Engineer: The target is a glycosyl transferase from Neisseria, possibly just one domain of it.

Target sequence: MNRFKYIFSLLLASTIMLLLNGCGRSETYRGTWKAMDTNNVPMEIVFEEKQFTLSDLQKNTKKTYRYSQNTIQYENGKHRYGIQVENGANFSIAFPFQNDEECAMLIAPDNTVVMTLDRTKHLPLKDFWQLNR

Starting antibody Fv: VH: EVQLQESGPSLVKPSQTLSLTCSVTGDSISSKSWSWIRKFPGNKLEYMGYIRSSGRTYYHPSLKSRISITRDTSKNQYYLQLNSVTTEDTATYYCASNTLAVWGAGTTVTVSS VL: DIVLTQSPATLSVTPGDSVSLSCRASQSVDVELHWYQQKSHESPRLLIKYISMLVSGIPSRFSGSGSGTDFTLSINSVETEDFGMYFCQQDLELPWTFGGGTKLEIK

Computed backbone of the complex, before any changes:
């Protein structure tokens, strides 16, 4: 953890220099995701810097949550980001596929996957590990 | 803010290869998927295919034998190549973001002798 | 392929009129139905996603409704800037498809 935090700080400083001129990979979960929960309810989640908005696409309802990122893990081209929801639980956003930042999972504190995230398709969890990755 | 801009020839001869470039600013192409769409005379829109963040592609079945979508992440560009064109490939070609929420300005390509 | 059939092909109206544009899918598209506007010499602009979710920056006179195979884009009190082409689009199944369009024109 401290080694990763130190490395992230150095990369962040370099990224900050680049962000004055452009974008870097450190913001990989920002933006719009097609999402699906474990009951196959299609959702949309939009991550901004300090908040995310979760929309139920069948009910056409949405709710915005404030959050902050508190951990980053890097391993073999895979990223995992810890986020603290204000007045809520710690979740993880995991990118389980090497060199693929288009597919992710939202993981609850008990290590259960609560939602699949994909930039292009609403993916049921059973299909998440299959073809077209 | 994400912006896309198509570039390439406006005129291509039948049987040749159509090659277009999409230049992306405001986001890295390596982290997301990107699409090509075309609009024929008469306002018919056709989804052509995409390239994913992993580099894997999808192609419309009717084009599968002659389409290629590739990318160069160092230039933040992705490309359309359409082989063996005919006059029926005359269209305005668009690049677009993964959800088709952001589109380039479009480039009109005429296939003619 | 999922075929999206839009009607009418052309709709002629006076500014201030309220209109409805139809999109019918050949099979259910669940919630995966979206609406685009394209004005002359412009690229398509996303208006509504997932049947009824208005995109940020789109005027509230636009609304969407429907379910399954039958969908409607409504414009309450058409303004002069609204004239142009309207397309529905589905992204449930590849190949993703568009409707043939409805031209909204001044009467």
């Amino acid at each position: 953890m401290n080694r990763f935090k130190y490395i992230f700080s150095l990369l962040l400083a370099s990224t900050i220099m680049l962000l004055l001129n452009g974008c870097g990979r450190s913001e990989t979960y920002r933006g719009t995701w097609k999402a699906m929960d474990t009951n196959n309810v299609p959702m949309e989640i939009v991550f901004e810097e300090k908040q995310f908005t979760l929309s139920d696409l069948q009910k056409n309802t949405k709710k915005t949550y404030r959050y902050s990122q508190n951990t980053i893990q890097y391993e073999n081209g895979k990223h995992r980001y810890g986020i603290q929801v204000e007045n809520g639980a710690n979740f993880s956003i995991a990118f389980p596929f090497q060199n693929d930042e288009e597919c992710a999972m939202l993981i609850a504190p008990d290590n259960t996957v609560v939602m699949t995230l994909d930039r292009t398709k609403h993916l049921p969890l059973k299909d998440f590990w299959q073809l077209n990755r | 803010e994400v912006q896309l801009q198509e570039s390439g020839p406006s005129l291509v001869k039948p049987s040749q290869t159509l090659s277009l470039t999409c230049s992306v600013t405001g986001d890295s192409i390596s982290s997301k998927s990107w699409s090509w769409i075309r609009k024929f005379p008469g306002n018919k829109l056709e989804y052509m295919g995409y390239i994913r963040s992993s580099g894997r592609t999808y192609y419309h079945p009717s084009l599968k034998s002659r389409i290629s979508i590739t990318r160069d992440t160092s230039k933040n560009q992705y490309y359309l190549q359409l082989n063996s064109v005919t006059t029926e490939d005359t269209a305005t070609y668009y690049c677009a973001s993964n959800t088709l929420a952001v589109w380039g300005a479009g480039t009109t390509v005429t296939v003619s002798s | 392929d999922i075929v999206l059939t839009q009607s009418p092909a052309t709709l002629s109206v006076t500014p201030g009129d309220s209109v409805s544009l139809s999109c019918r899918a050949s099979q259910s598209v669940d919630v995966e139905l979206h609406w685009y506007q394209q004005k002359s010499h412009e690229s398509p602009r996303l208006l509504i996603k997932y049947i009824s979710m208005l995109v940020s920056g789109i005027p509230s006179r636009f609304s969407g409704s429907g379910s399954g195979t039958d969908f409607t884009l409504s414009i309450n009190s058409v303004e002069t800037e609204d004239f142009g082409m309207y397309f529905c689009q589905q992204d449930l199944e590849l190949p993703w498809t568009f409707g043939g369009g409805t031209k909204l024109e001044i009467k």

Analyst: Every structure and outcome here is a computed prediction, with no experimental confirmation.

Engineer: Numbering each chain sequentially, with H: for heavy, L: for light and no prefix for the target, what does L:V55L do?

Analyst: It ranks about the same, so the starting design remains the reference. Neither valine nor leucine at this CDR-L2 position makes a steady contact with the target.

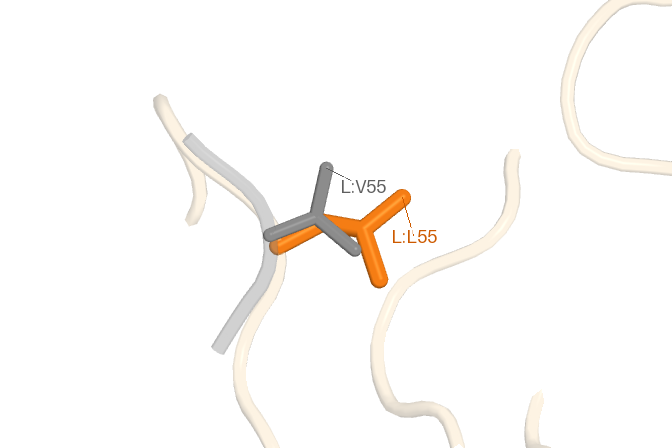
L:V55L has no target residue near enough to draw; close-ups show old side chains in gray, new ones in orange and target residues in blue. The close-ups each come from a single predicted structure, whose polar contacts are dashed; the text follows the consensus of the predictions, so the two can differ.

Engineer: What about L:D30Y + L:Y50R?

Analyst: That design ranks worse and is dropped. In CDR-L1, the tyrosine lies against target P42, L57 and Q58, where aspartate only grazed P42 and Q58. In CDR-L2, arginine gives up the contacts of L:Y50 with L57 and H122, forming a salt bridge with E44 but approaching the positive K34. That trade may be costly, though the mutations can't be judged separately.

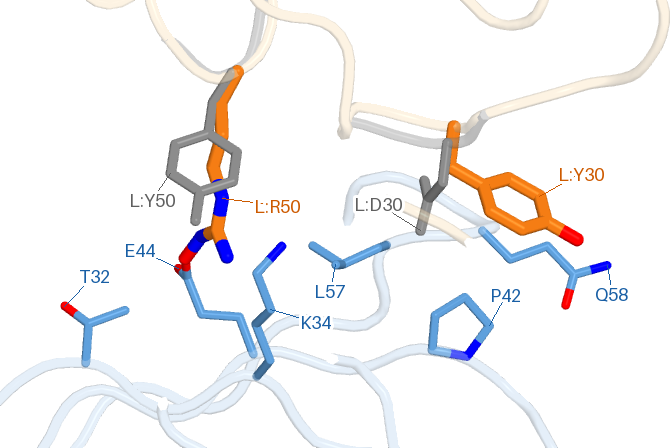
L:D30Y + L:Y50R near target K34, P42, E44, L57 and Q58, with the old binder overlaid on the new pose.

Engineer: And H:R52Y, in CDR-H2?

Analyst: It ranks far worse. The arginine forms salt bridges with target E102 and D118, which a neutral tyrosine can't replace. That loss is a likely cause, but the variant's pose is too uncertain to describe new contacts.

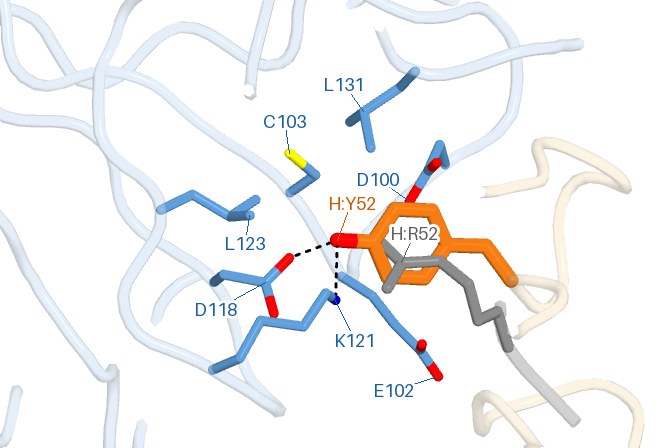
H:R52Y near target D100, E102 and D118.

Engineer: How does H:S54T fare in the same loop?

Analyst: The ranking hardly moves, and serine stays. Threonine rests against target D100 just as serine does, so the extra methyl group seems to add little.

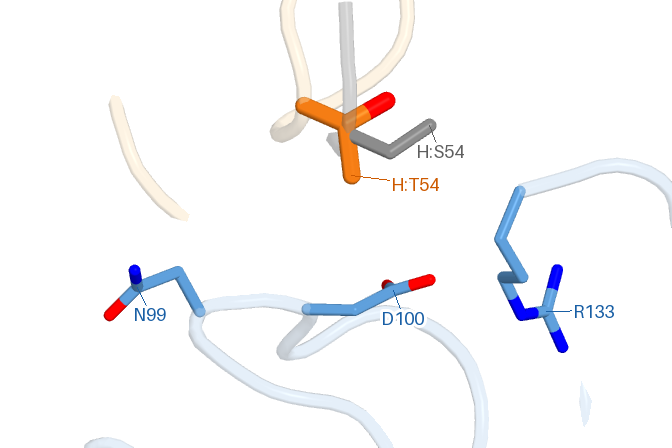
H:S54T near target N99, D100 and R133.

Engineer: What happens with H:T99V + L:K49V?

Analyst: The pair is predicted to destabilize the complex greatly. H:T99, in CDR-H3, only brushes target R119, while the framework residue L:K49 forms a salt bridge with E44. Valine can't keep that bridge, but with both mutations present and no reliable pose, the cause stays open.

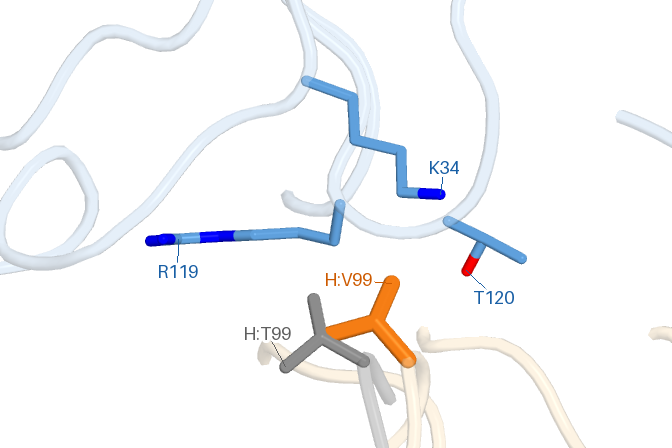
H:T99V near target K34, R119 and T120, with the variant overlaid on the earlier design's pose.

Engineer: What does L:L94E do in CDR-L3?

Analyst: It is expected to be a stronger binder and becomes the reference. Leucine has no steady partner, whereas glutamate forms a salt bridge with target K121, probably the source of the gain. H:N98 also picks up a hydrogen bond to T120.

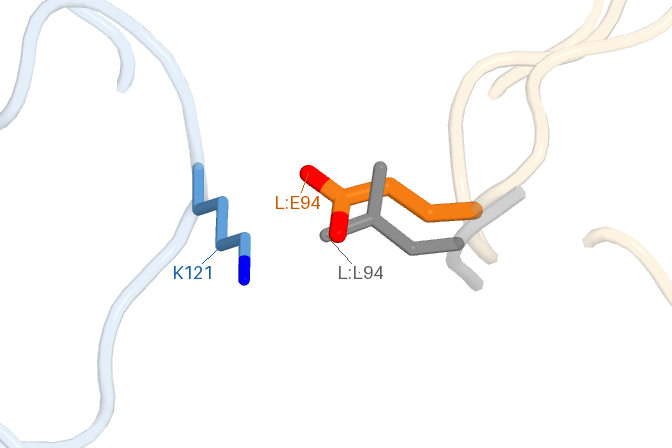
L:L94E beside target K121.

Engineer: And H:S54K on that reference?

Analyst: It ranks better and is carried forward. Serine touches only target D100, while the longer lysine also reaches N99 and hydrogen-bonds to the backbone of Q98. Elsewhere, H:K32 no longer sits close to the positive R119, and L:E32 settles against H122. The benefit could be local or come from these wider shifts.

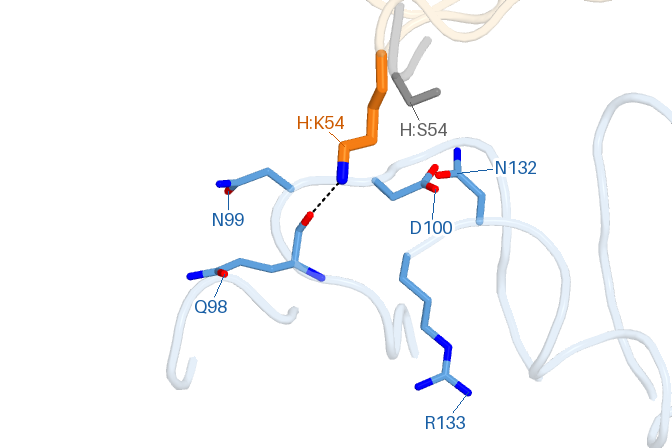
H:S54K near target Q98, N99 and D100.

Engineer: What about H:S33H + L:Y50L?

Analyst: This design ranks far worse. H:S33, in CDR-H1, hydrogen-bonds to target E102, and L:Y50 lies against L57 and H122, hydrogen-bonding to the latter. Each mutation replaces a hydroxyl-bearing side chain, and either could be responsible, since no dependable pose emerges.

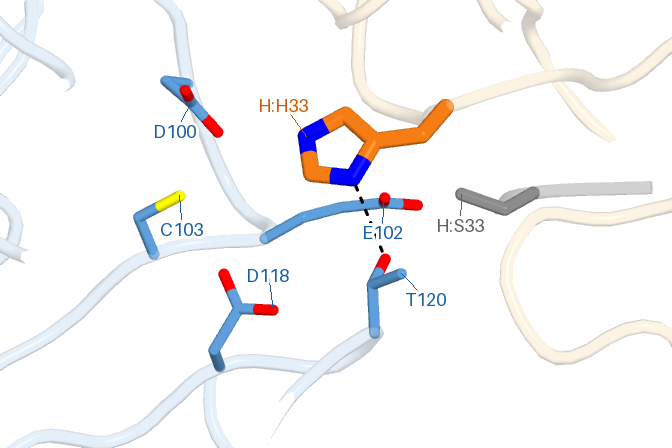
H:S33H near target E102, D118 and T120.

Engineer: How about H:S53R + L:E94D?

Analyst: A weaker binder is expected, so neither is kept. Aspartate preserves the salt bridge with target K121. In CDR-H2, arginine gains salt bridges with E101 and E102, but replaces serine's side-chain hydrogen bond to E102 and approaches the positive R119. Added salt bridges don't guarantee a gain, although the shorter acid may share the blame.

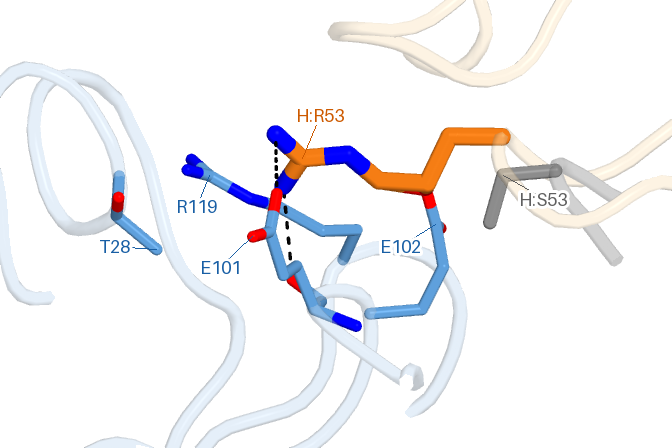
H:S53R near target E101, E102 and R119.

Engineer: What does H:R52F give?

Analyst: It ranks worse. Phenylalanine leans on target R133, abandoning arginine's salt bridges with E102 and D118 and its hydrogen bond to T120. Together with the tyrosine result, this suggests that the acidic patch wants a positive charge more than a ring.

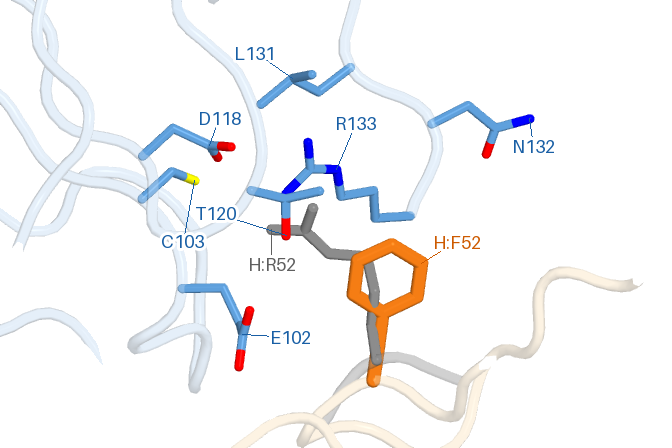
H:R52F near target E102, D118, T120 and R133.

Engineer: And H:S31Y, in CDR-H1?

Analyst: The mutation is predicted to destabilize the complex. Serine only skims target E101 and E102, and tyrosine makes fuller contact with E101. However, H:R52 loses its hydrogen bond to T120 and L:E32 leaves H122, so the larger side chain may disturb the fit elsewhere.

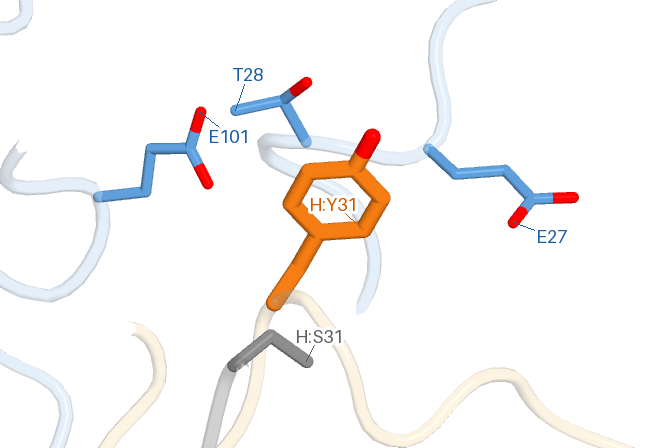
H:S31Y near target E27, T28 and E101.

Engineer: What happens with L:E94L?

Analyst: It ranks worse, and glutamate stays. Leucine again finds no steady contact, and the salt bridge with target K121 disappears. H:R52 also trades D118 for D100. The reversal supports the value of an acid facing K121.

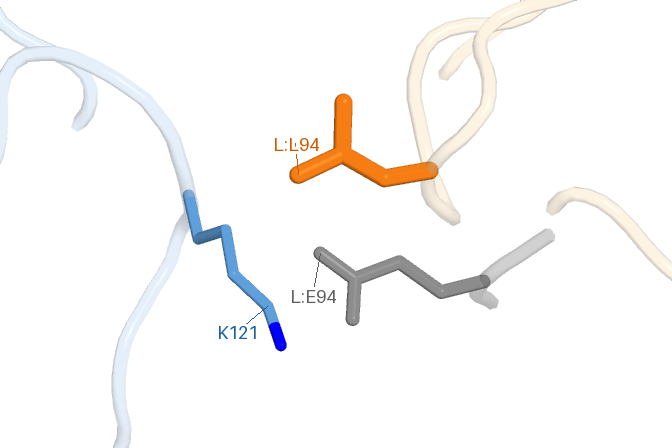
L:E94L beside target K121.

Engineer: How does H:N98S + L:D30N do?

Analyst: This design ranks better and becomes the reference. In CDR-H3, serine keeps asparagine's hydrogen bond to target T120 and also nestles against it. L:N30 remains at the fringe of P42 and Q58, like the aspartate. L:W96 gains contact with K121, while H:Y50 and H:R52 lose theirs with T120. A closer fit at H:S98 may help, but neither mutation can be credited alone.

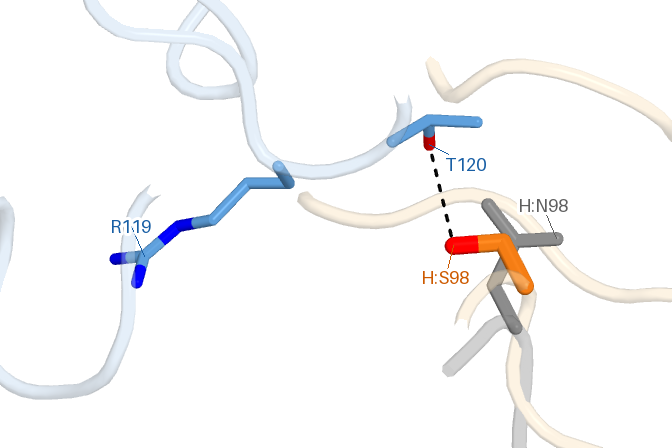
H:N98S near target R119 and T120.

Engineer: What about H:S33H by itself?

Analyst: A much weaker binder is expected. Serine hydrogen-bonds to target E102 through both backbone and side chain, and also to T120. Histidine holds T120 but loses E102, and H:S98 loses its bond to T120. The ring is probably too bulky for this network.

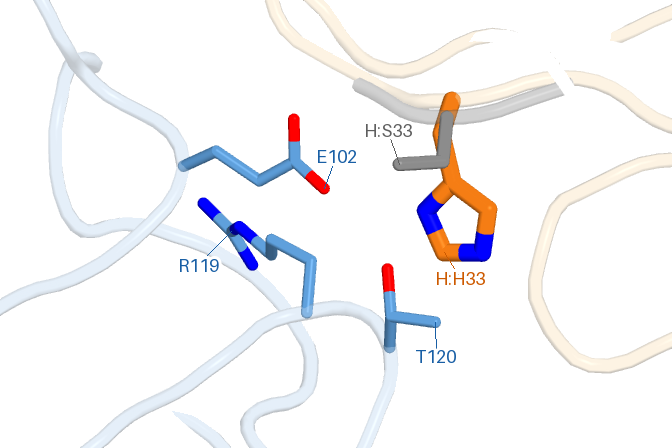
H:S33H near target E102, R119 and T120.

Engineer: And H:S53K + L:V31H?

Analyst: The ranking falls sharply. Lysine gives up serine's hydrogen bonds to target E102 and moves to N99 and D100, while H:K54 loses D100. In CDR-L1, histidine keeps valine's contacts with L57 and Q58 but loses P42. Leaving E102 is a plausible cause, though either mutation could contribute.

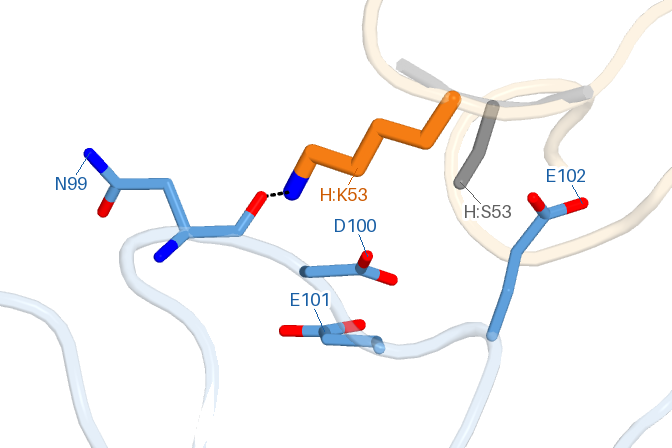
H:S53K near target N99, D100, E101 and E102.

Engineer: What does L:Y50M do?

Analyst: It is predicted to destabilize the complex severely. Methionine touches target K34, L57 and H122, but loses tyrosine's hydrogen bonds to K34 and H122. Hydrophobic contact alone seems insufficient, which also fits the earlier design carrying leucine here.

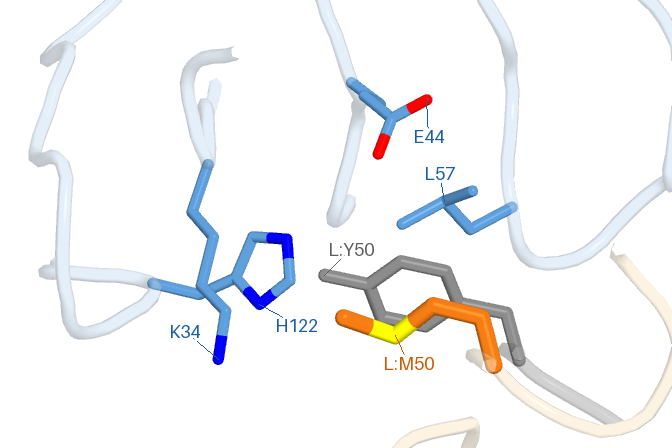
L:Y50M near target K34, L57 and H122.

Engineer: How about H:K54S + L:V55E?

Analyst: It ranks about level with the reference, which stays. Serine loses the hydrogen bond to the backbone of target Q98 and only brushes D100, while glutamate, like valine, has no steady target contact. The contacts don't explain why the earlier gain isn't reversed. Lysine may matter less in this background, or glutamate may compensate indirectly.

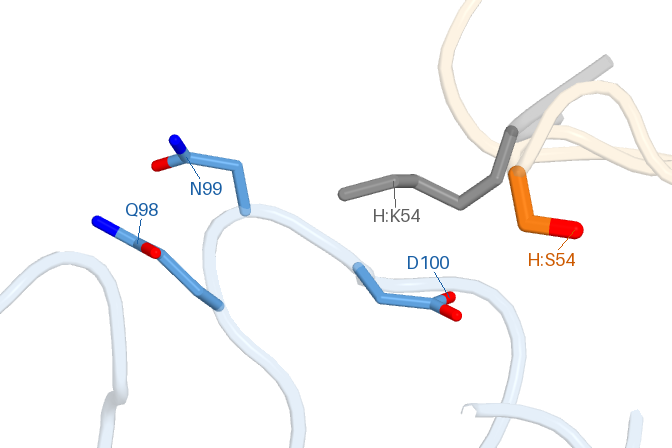
H:K54S near target Q98, N99 and D100.

Engineer: Which design is best overall?

Analyst: The one carrying H:S54K + H:N98S + L:D30N + L:L94E. It ranks far better than the start, with a confidently predicted interface.

Its sequence: VH: EVQLQESGPSLVKPSQTLSLTCSVTGDSISSKSWSWIRKFPGNKLEYMGYIRSKGRTYYHPSLKSRISITRDTSKNQYYLQLNSVTTEDTATYYCASSTLAVWGAGTTVTVSS VL: DIVLTQSPATLSVTPGDSVSLSCRASQSVNVELHWYQQKSHESPRLLIKYISMLVSGIPSRFSGSGSGTDFTLSINSVETEDFGMYFCQQDLEEPWTFGGGTKLEIK

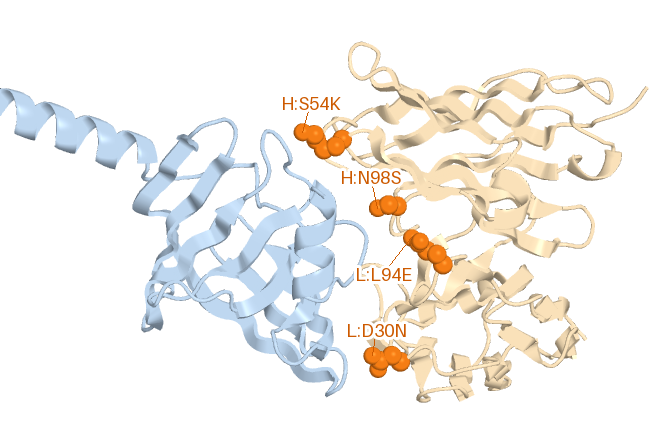
The whole final complex, with the target in pale blue, the binder in pale orange and side chains that differ from the start as orange spheres.

Engineer: So what does this target want from a binder?

Analyst: On the heavy chain, the predictions favor small hydrogen-bonding side chains around target E102 and T120: H:S33 and, on evidence from paired mutations, H:S53 and H:S98. They favor the positive H:R52 facing E102 and D118, while the benefit of H:K54 near Q98 depends on context.

On the light chain, they favor L:E94 opposite target K121, and L:Y50, whose ring covers L57 and H122 while its hydroxyl offers hydrogen bonds. L:V31 against P42, L57 and Q58, and the salt bridges of L:K49 with E44 and L:D91 with K34, persist in the best design but aren't tested singly.

The predictions disfavor rings at H:31, H:33 and H:52, methionine at L:50 and, less certainly, long basic side chains at H:53. Extra contact tends not to pay when it displaces existing hydrogen bonds or salt bridges.